# Antibody edits along an acidic helical face of YdbC

A lone methionine sits among aspartates and glutamates on a helical face of YdbC, an uncharacterized protein from Bacillus subtilis. This face is the target of the antibody Fv examined here. All structures and binding outcomes are computed, and none comes from an experiment.

Target sequence: MLIKKMICEVDAANAEAFAKAQSQWEALSHISGFIKQAGGWRKTIDEPLTAEIISVWENREAYDHFMENEHDSIYEENDQKAVILSIEVTVYEEDKPFVHDLLHNPDIRYEPNWTVLKA

Starting Fv: VH: QVQLVQSGAEVKKPGSSVKVSCKASGYSSTEYAINWVRQAPGQGLEYLGIISFEDGETNYNEKFKGRVTITADKSTSTAYMELSSLRSEDTAVYYCARSYARPRYFTYSLQVWGQGTMVTVSS VL: DVVMTQSPLSLPVTLGQPASISCRSSQSLLGSNGYSYLYWFQQRPGQSPRRLIYQASYRDSGVPDRFSGSGSGTDFTLKISRVEAEDVGVYYCMQSLEFPVTFGQGTKLEIK

Computed backbone of the complex, before any changes:
């Protein structure tokens, strides 16, 4: 499976706007090869705030096709870029048995509205 | 909100050079490339070339015979297109457009476009 | 280079009526992955191009469902089921299978 891990730094003043934008990824549920996405806030009092999002894909080809054709249109409509201070993106392969732990990190306060499942 | 912001209009003389910038505001991911496309007044679209932000790899439309140079500055999320030995037929709006890219993997789907930069070449 | 040929080059249409734009490539745009590397763009007066359709038939997010793309190989069509005033502009097809990327000549859609 292909994993996209996103680590976003967000000013506390923009946390509400970021969370709203991140909740608007429902279109992923219909994308070929998408499996699921989840995320939340790091359990810390430090500023800026840190959000972590994991998206899971069947393979590299499905991820590349999505990034090539569909990602930027959704991202533009969500206005998400305006409220992110910085983003770190890591893309890697992971064995299916380990994917559950990636989505259940004890250091993350998960946001239910950020969860997207394959339809 | 415009995701790609280009530099302002330019008026140039024949034989000179122009350098147009394209900044990806509010974005630090490097999984993309910047493409350059131009449009002469009343005409269609013409492709110039591409640069990856990840590794700085380029590919050029051979039609321009080394007159075009595309560069990128990761630290400012800014790409540049320089066109040298300008002629009156180089008068056009120059657009930047973004596509997905990773090392050794270019795509050309052109999802997001800048506002365009008018370059006028006249004596 | 792959030559992209659009027809018609000028398309006057009555509001509420359908419109159809043809695009033909000098070689097949079918990739080894089974996708056609053919795209449709709209350029409204004074604006940058906007992608409408990717890979021949897939509508971008936020594009009205009155727009549809079809075709395969070398022959492609963009259809507007009912033209609205906001649809005025120039429409371009583009291929990305072979470098350099090439565009059709454009089709200017006008309300008559």
């Amino acid at each position: 499976m292909l994993i996209k891990k996103m680590i976003c730094e967000v000013d506390a003043a923009n946390a509400e706007a970021f969370a709203k934008a991140q909740s608007q990824w429902e279109a992923l549920s219909h994308i070929s090869g998408f499996i699921k996405q989840a995320g939340g806030w790091r359990k810390t009092i430090d500023e800026p705030l840190t959000a972590e999002i994991i998206s899971v894909w069947e393979n590299r080809e499905a991820y590349d096709h999505f990034m090539e054709n569909e990602h930027d249109s959704i991202y533009e409509e969500n206005d998400q870029k305006a409220v992110i201070l910085s983003i770190e993106v890591t893309v890697y392969e992971e064995d299916k048995p380990f994917v559950h732990d990636l989505l259940h990190n004890p250091d993350i306060r998960y946001e239910p509205n950020w969860t997207v499942l394959k339809a | 909100q415009v995701q790609l912001v280009q530099s302002g209009a330019e008026v140039k003389k024949p034989g000179s050079s122009v350098k147009v910038s394209c900044k990806a505001s509010g974005y630090s991911s490097t999984e993309y490339a910047i493409n350059w496309v131009r449009q002469a007044p009343g005409q269609g679209l013409e492709y110039l070339g591409i640069i990856s932000f990840e590794d700085g790899e380029t590919n050029y439309n051979e039609k321009f015979k080394g007159r075009v140079t595309i560069t990128a500055d990761k630290s400012t999320s800014t790409a540049y297109m320089e066109l040298s030995s300008l002629r009156s037929e180089d008068t056009a709006v120059y657009y930047c457009a973004r596509s997905y890219a990773r090392p050794r993997y270019f795509t050309y789907s052109l999802q997001v476009w800048g506002q365009g930069t008018m370059v006028t070449v006249s004596s | 280079d792959v030559v992209m040929t659009q027809s018609p080059l000028s398309l006057p249409v009555t509001l509420g009526q359908p419109a159809s734009i043809s695009c033909r490539s000098s070689q097949s745009l079918l990739g080894s992955n089974g996708y056609s590397y053919l795209y449709w763009f709209q350029q409204r007066p004074g604006q940058s191009p906007r992608r409408l359709i990717y890979q021949a038939s897939y509508r971008d997010s936020g594009v009205p469902d009155r727009f549809s793309g079809s075709g395969s190989g070398t022959d492609f069509t963009l259809k507007i089921s009912r033209v609205e005033a906001e649809d005025v502009g120039v429409y371009y097809c583009m291929q990305s299978l072979e470098f350099p990327v090439t565009f059709g000549q454009g089709t200017k859609l006008e309300i008559k």

Numbering runs sequentially along each chain and follows no antibody scheme. Binder residues are marked heavy or light, and all others belong to the target. In the starting model, CDR-H3 lies along target R60 to D72, passing over the methionine, M67. CDR-H1 reaches Y63, Y75 and I87, while the light chain meets H65, N69, E70, S73 and E77. Each mutant is made from and compared with the parent, the best design up to that point.

## The CDR-H3 base and flanking loops

Heavy S28N/Q111G leaves predicted binding about unchanged, and the parent stays. In CDR-H1, heavy S28 hydrogen bonds to the target I87 backbone, which asparagine only grazes. At the base of CDR-H3, glycine gives up the glutamine's hydrogen bonds to the backbone of M67, E68 and D72. These bonds may add little net stability, since polar groups must shed water to form them.

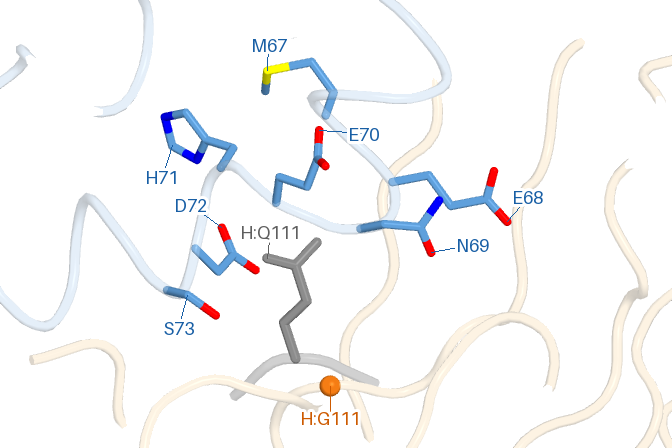
Heavy Q111G beside target M67 to S73, with the old side chain in gray, the new residue in orange and the target in blue. Only one of the repeated predictions is pictured each time, with dashes for its possible hydrogen bonds; only those that persist from model to model count as bonds in the text.

With heavy Q111Y, predicted affinity rises, and this mutant becomes the parent. Tyrosine trades the glutamine's backbone hydrogen bonds for packing against target D72, S73 and E76 and a hydrogen bond to E76. A broad ring probably covers this helical surface better than a flexible amide.

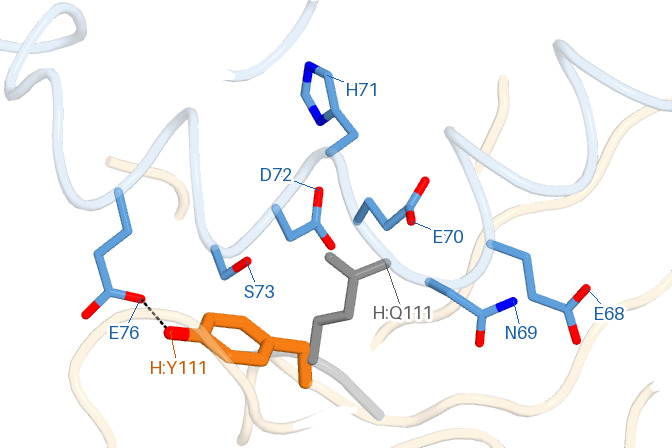
Heavy Q111Y with target E68 to S73 and E76.

The heavy E31V/light S61Q mutant is a poorer predicted binder. Valine cannot keep the glutamate's hydrogen bond from CDR-H1 to target Y63. In CDR-L2, glutamine rests on S73, whereas serine bonds to E77. Either lost polar contact could be responsible.

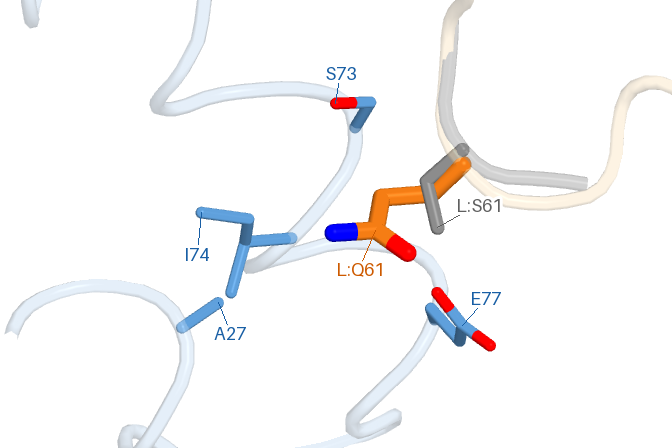
Light S61Q with target A27, S73, I74 and E77.

## CDR-H3 and neighboring heavy loops

Heavy T107K sharply reduces predicted binding. The compact threonine sits against target E68, but lysine hardly reaches that residue despite its complementary charge. Heavy R102 and heavy Y105 also lose their hold on D64, suggesting that the longer side chain unseats the loop.

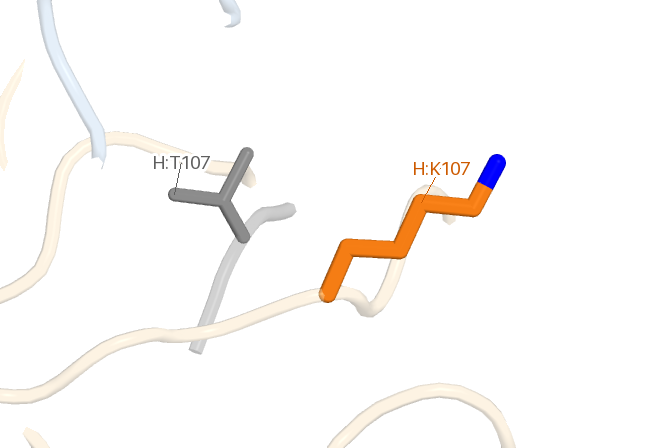
Heavy T107K with the parent overlaid on the new pose and no target residue near enough to draw.

Predicted affinity falls steeply with heavy Y111G. Removing the ring erases its packing on target D72, S73 and E76 and its bond to E76. The hydrogen bonds from heavy S109 to N69 and light Q55 to H65 also disappear, so the tyrosine may help position both chains.

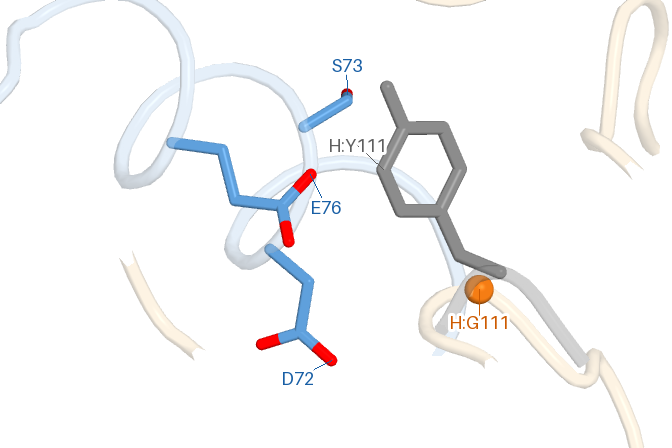
Heavy Y111G with target D72, S73 and E76.

Heavy Y105S is computed to be unfavorable. This CDR-H3 tyrosine lies against target D64, while serine makes no lasting contact. The position appears to need the ring's reach, which a hydroxyl on a short side chain cannot supply.

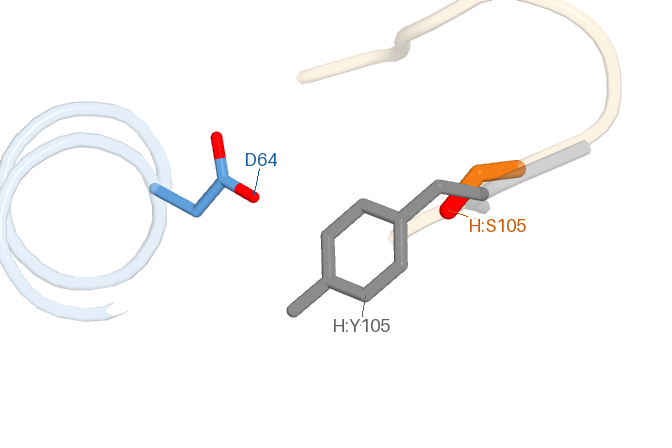
Heavy Y105S with target D64.

Predicted affinity increases with heavy G26F/S52A, and both edits are carried forward. In CDR-H1, the glycine only brushes target K81 and the phenylalanine only brushes Y75. Heavy position 52, in CDR-H2, has no stable contact before or after. Heavy Y27 gains packing on Y75 and heavy E31 on Y63, which suggests a better seated CDR-H1, although neither edit can be credited alone.

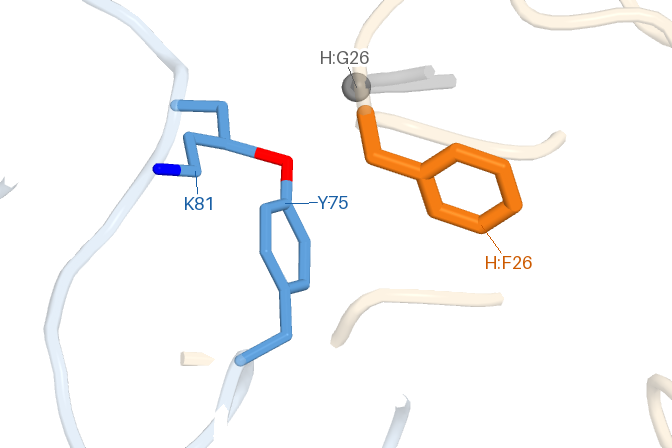
Heavy G26F with target Y75 and K81.

Heavy R102Y is a much poorer predicted binder. The CDR-H3 arginine forms a salt bridge with target D64 while lying against the like-charged R60. Tyrosine keeps the R60 contact and removes the repulsion, but forfeits the bridge. Pairing with D64 seems to outweigh the cost of the neighboring positive charge.

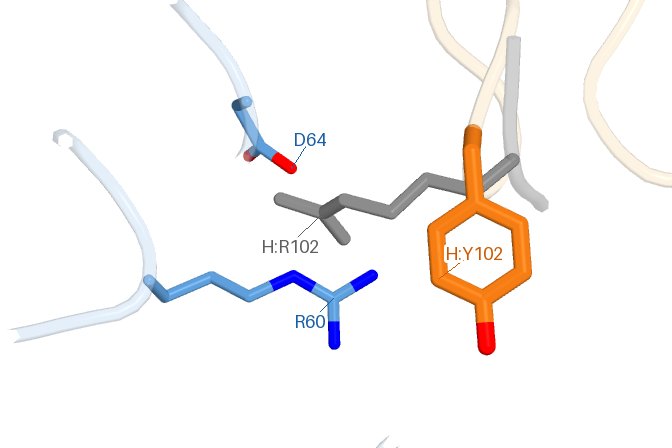
Heavy R102Y with target R60 and D64.

## The light-chain surface

Light Y37S/A56E is computed to be roughly neutral and is not kept. Serine removes a glancing contact between the CDR-L1 tyrosine and target E68, and light position 56 in CDR-L2 engages the target with neither side chain. Their peripheral placement fits the outcome, though light Y54 also loses its hydrogen bond to E70.

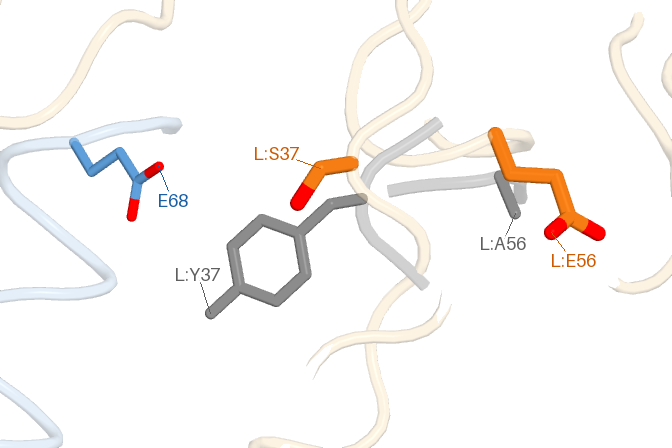
Light Y37S/A56E with target E68.

Predicted affinity decreases with light Q55R. The CDR-L2 glutamine hydrogen bonds to target H65 and rests against N69, and arginine exchanges both contacts for a salt bridge with E70. Heavy Y111 also loses its packing on E76, and heavy V112 on D72. Even on an acidic surface, a new charge pair apparently need not repay a disturbed fit.

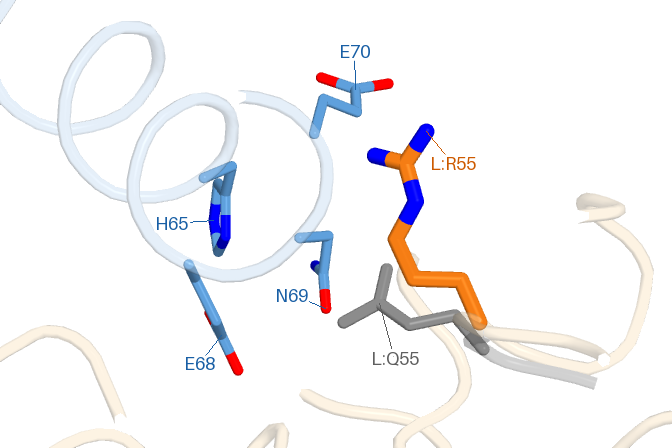
Light Q55R with target H65, E68, N69 and E70.

Light Y54W is computed to be strongly unfavorable. This framework tyrosine lies against target N69 and E70 and hydrogen bonds to E70. With tryptophan, the complex has no reliable modelled arrangement, so its contacts cannot be interpreted. The larger ring may simply not fit.

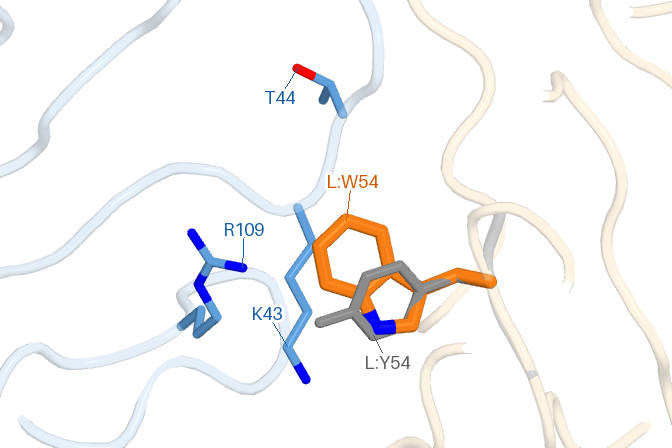
Light Y54W with the parent overlaid on the new pose, beside target K43, T44 and R109.

For light Y39D/S61H, predicted binding is essentially unchanged, and the parent is retained. In CDR-L1, aspartate drops the tyrosine's faint contacts with target E68 and N69. In CDR-L2, histidine preserves the serine's hydrogen bond to E77 and adds packing there. Both edits may be tolerated, or their effects may cancel.

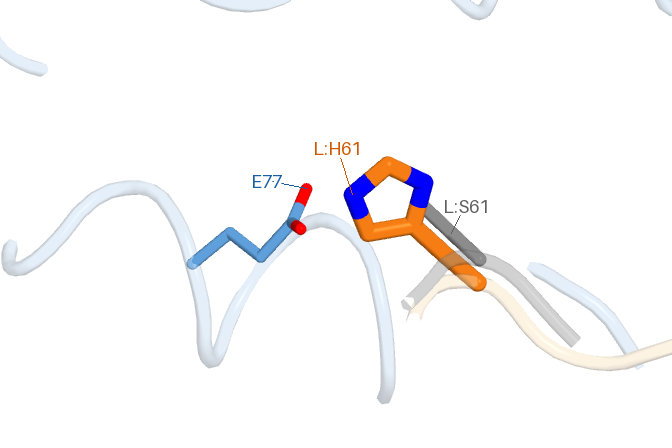
Light S61H with target E77.

## CDR-H1, CDR-L1 and the central loop

Heavy E31I causes a large fall in predicted affinity. Glutamate both hydrogen bonds to target Y63 and lies against it, whereas isoleucine merely skims M67. New bonds from heavy Y27 to H71 and heavy Y32 to D72 do not compensate. As with the earlier valine mutant, the likely lesson is that a hydrophobic side chain cannot replace a polar partner for the Y63 hydroxyl.

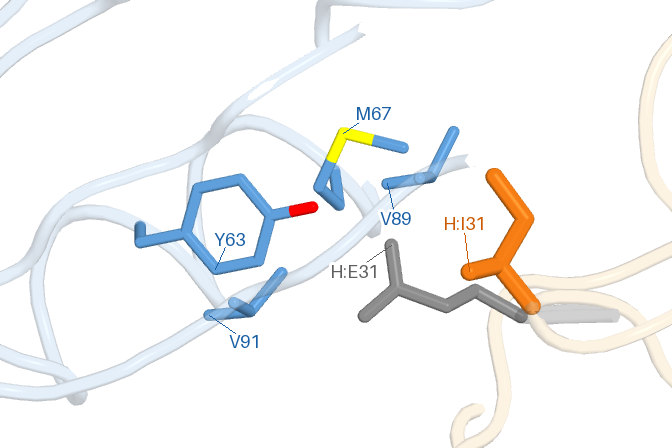
Heavy E31I with target Y63, M67, V89 and V91.

Predicted binding is greatly reduced in heavy Y111S/light Y37D. Serine offers a hydrogen bond to target D72 in place of the ring's packing across D72, S73 and E76. Aspartate puts a negative charge near E68, which the light-chain tyrosine only grazes. Lost packing would agree with heavy Y111G, but repulsion may also contribute.

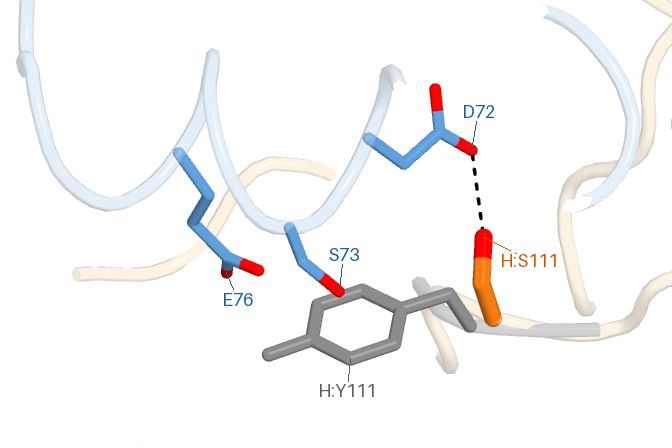
Heavy Y111S with target D72, S73 and E76.

Light Y37N is a poorer predicted binder. Asparagine loses the marginal contact with target E68, and farther away heavy Y27 leaves Y75 and heavy Y111 leaves E76. The local contacts do not explain the result, since serine loses the same E68 contact at no evident cost when paired with light A56E.

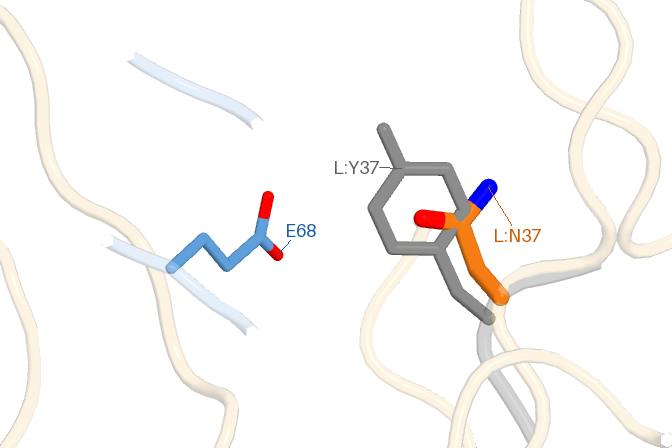
Light Y37N with target E68.

With light Y35T, predicted affinity falls. The CDR-L1 tyrosine packs against target H65, and threonine appears too short to do so. The hydrogen bond from light S61 to E77 is lost as well.

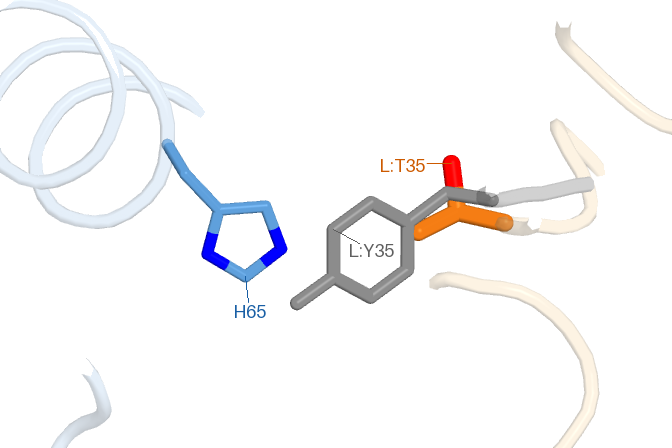
Light Y35T with target H65.

Heavy A101Y slightly improves predicted binding and is kept. Neither alanine nor tyrosine makes a persistent target contact, so the contacts leave this small gain unexplained. An effect on the shape of CDR-H3, between heavy Y100 and heavy R102, is one possibility.

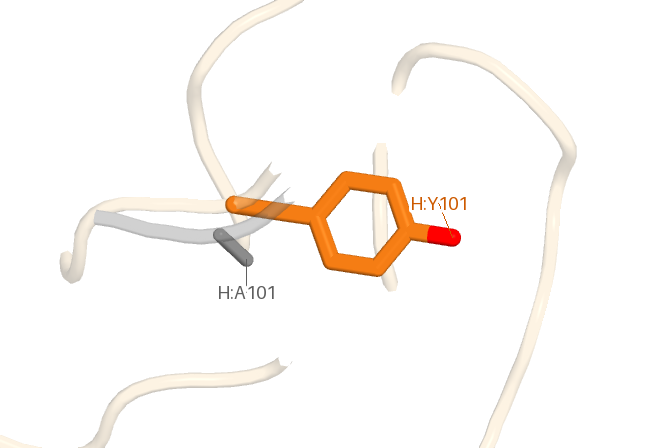
Heavy A101Y, with no target residue near enough to draw.

## The assembled interface

The best design carries heavy G26F/S52A/A101Y/Q111Y with the starting light chain. It is a far better predicted binder than the starting Fv, and its interface is modelled with confidence.

Final Fv: VH: QVQLVQSGAEVKKPGSSVKVSCKASFYSSTEYAINWVRQAPGQGLEYLGIIAFEDGETNYNEKFKGRVTITADKSTSTAYMELSSLRSEDTAVYYCARSYYRPRYFTYSLYVWGQGTMVTVSS VL: DVVMTQSPLSLPVTLGQPASISCRSSQSLLGSNGYSYLYWFQQRPGQSPRRLIYQASYRDSGVPDRFSGSGSGTDFTLKISRVEAEDVGVYYCMQSLEFPVTFGQGTKLEIK

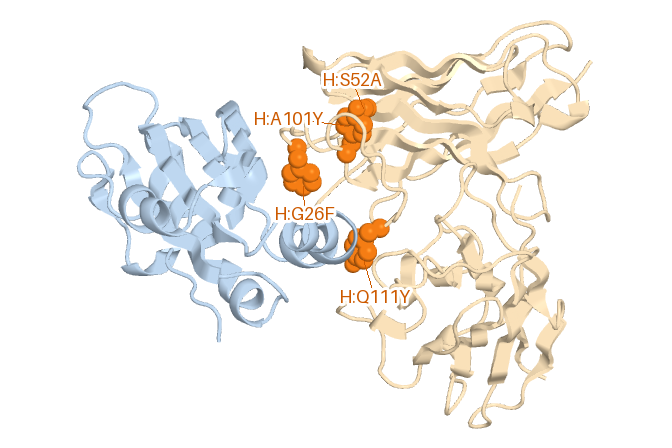
The final complex, with the target in pale blue, the binder in pale orange and side chains that differ from the start as orange spheres.

The predictions favor a CDR-H3 that covers the acidic helical face with aromatic rings and a few well-placed positive charges. Heavy Y111 spans target D72, S73 and E76 and gives the clearest gain from a single edit. Its packing probably matters most, because its hydrogen bond is absent from the final model. Target D64 is best served by arginine at heavy 102 and tyrosine at heavy 105, and E68 by a compact threonine at heavy 107. Heavy Y100, over Y63, D64, M67 and E68, and heavy R98, paired with D72, complete this core, although neither is varied.

On the flanks, the predictions favor glutamate at heavy 31, which bonds to target Y63 and in the final model forms a salt bridge with K4. They also favor tyrosine at light 35 against H65, tyrosine at light 54 against N69 and E70, and a neutral glutamine at light 55 between H65 and N69. Heavy G26F/S52A as a pair, and more modestly heavy A101Y, seem to help indirectly.

The models argue against shrinking the contacting tyrosines, enlarging light Y54 to tryptophan, making heavy 31 hydrophobic or giving up the salt bridge to target D64. They also argue against adding positive charge merely because the target is acidic: lysine at heavy 107 and arginine at light 55 both lower predicted affinity, apparently because local fit counts for more than net charge.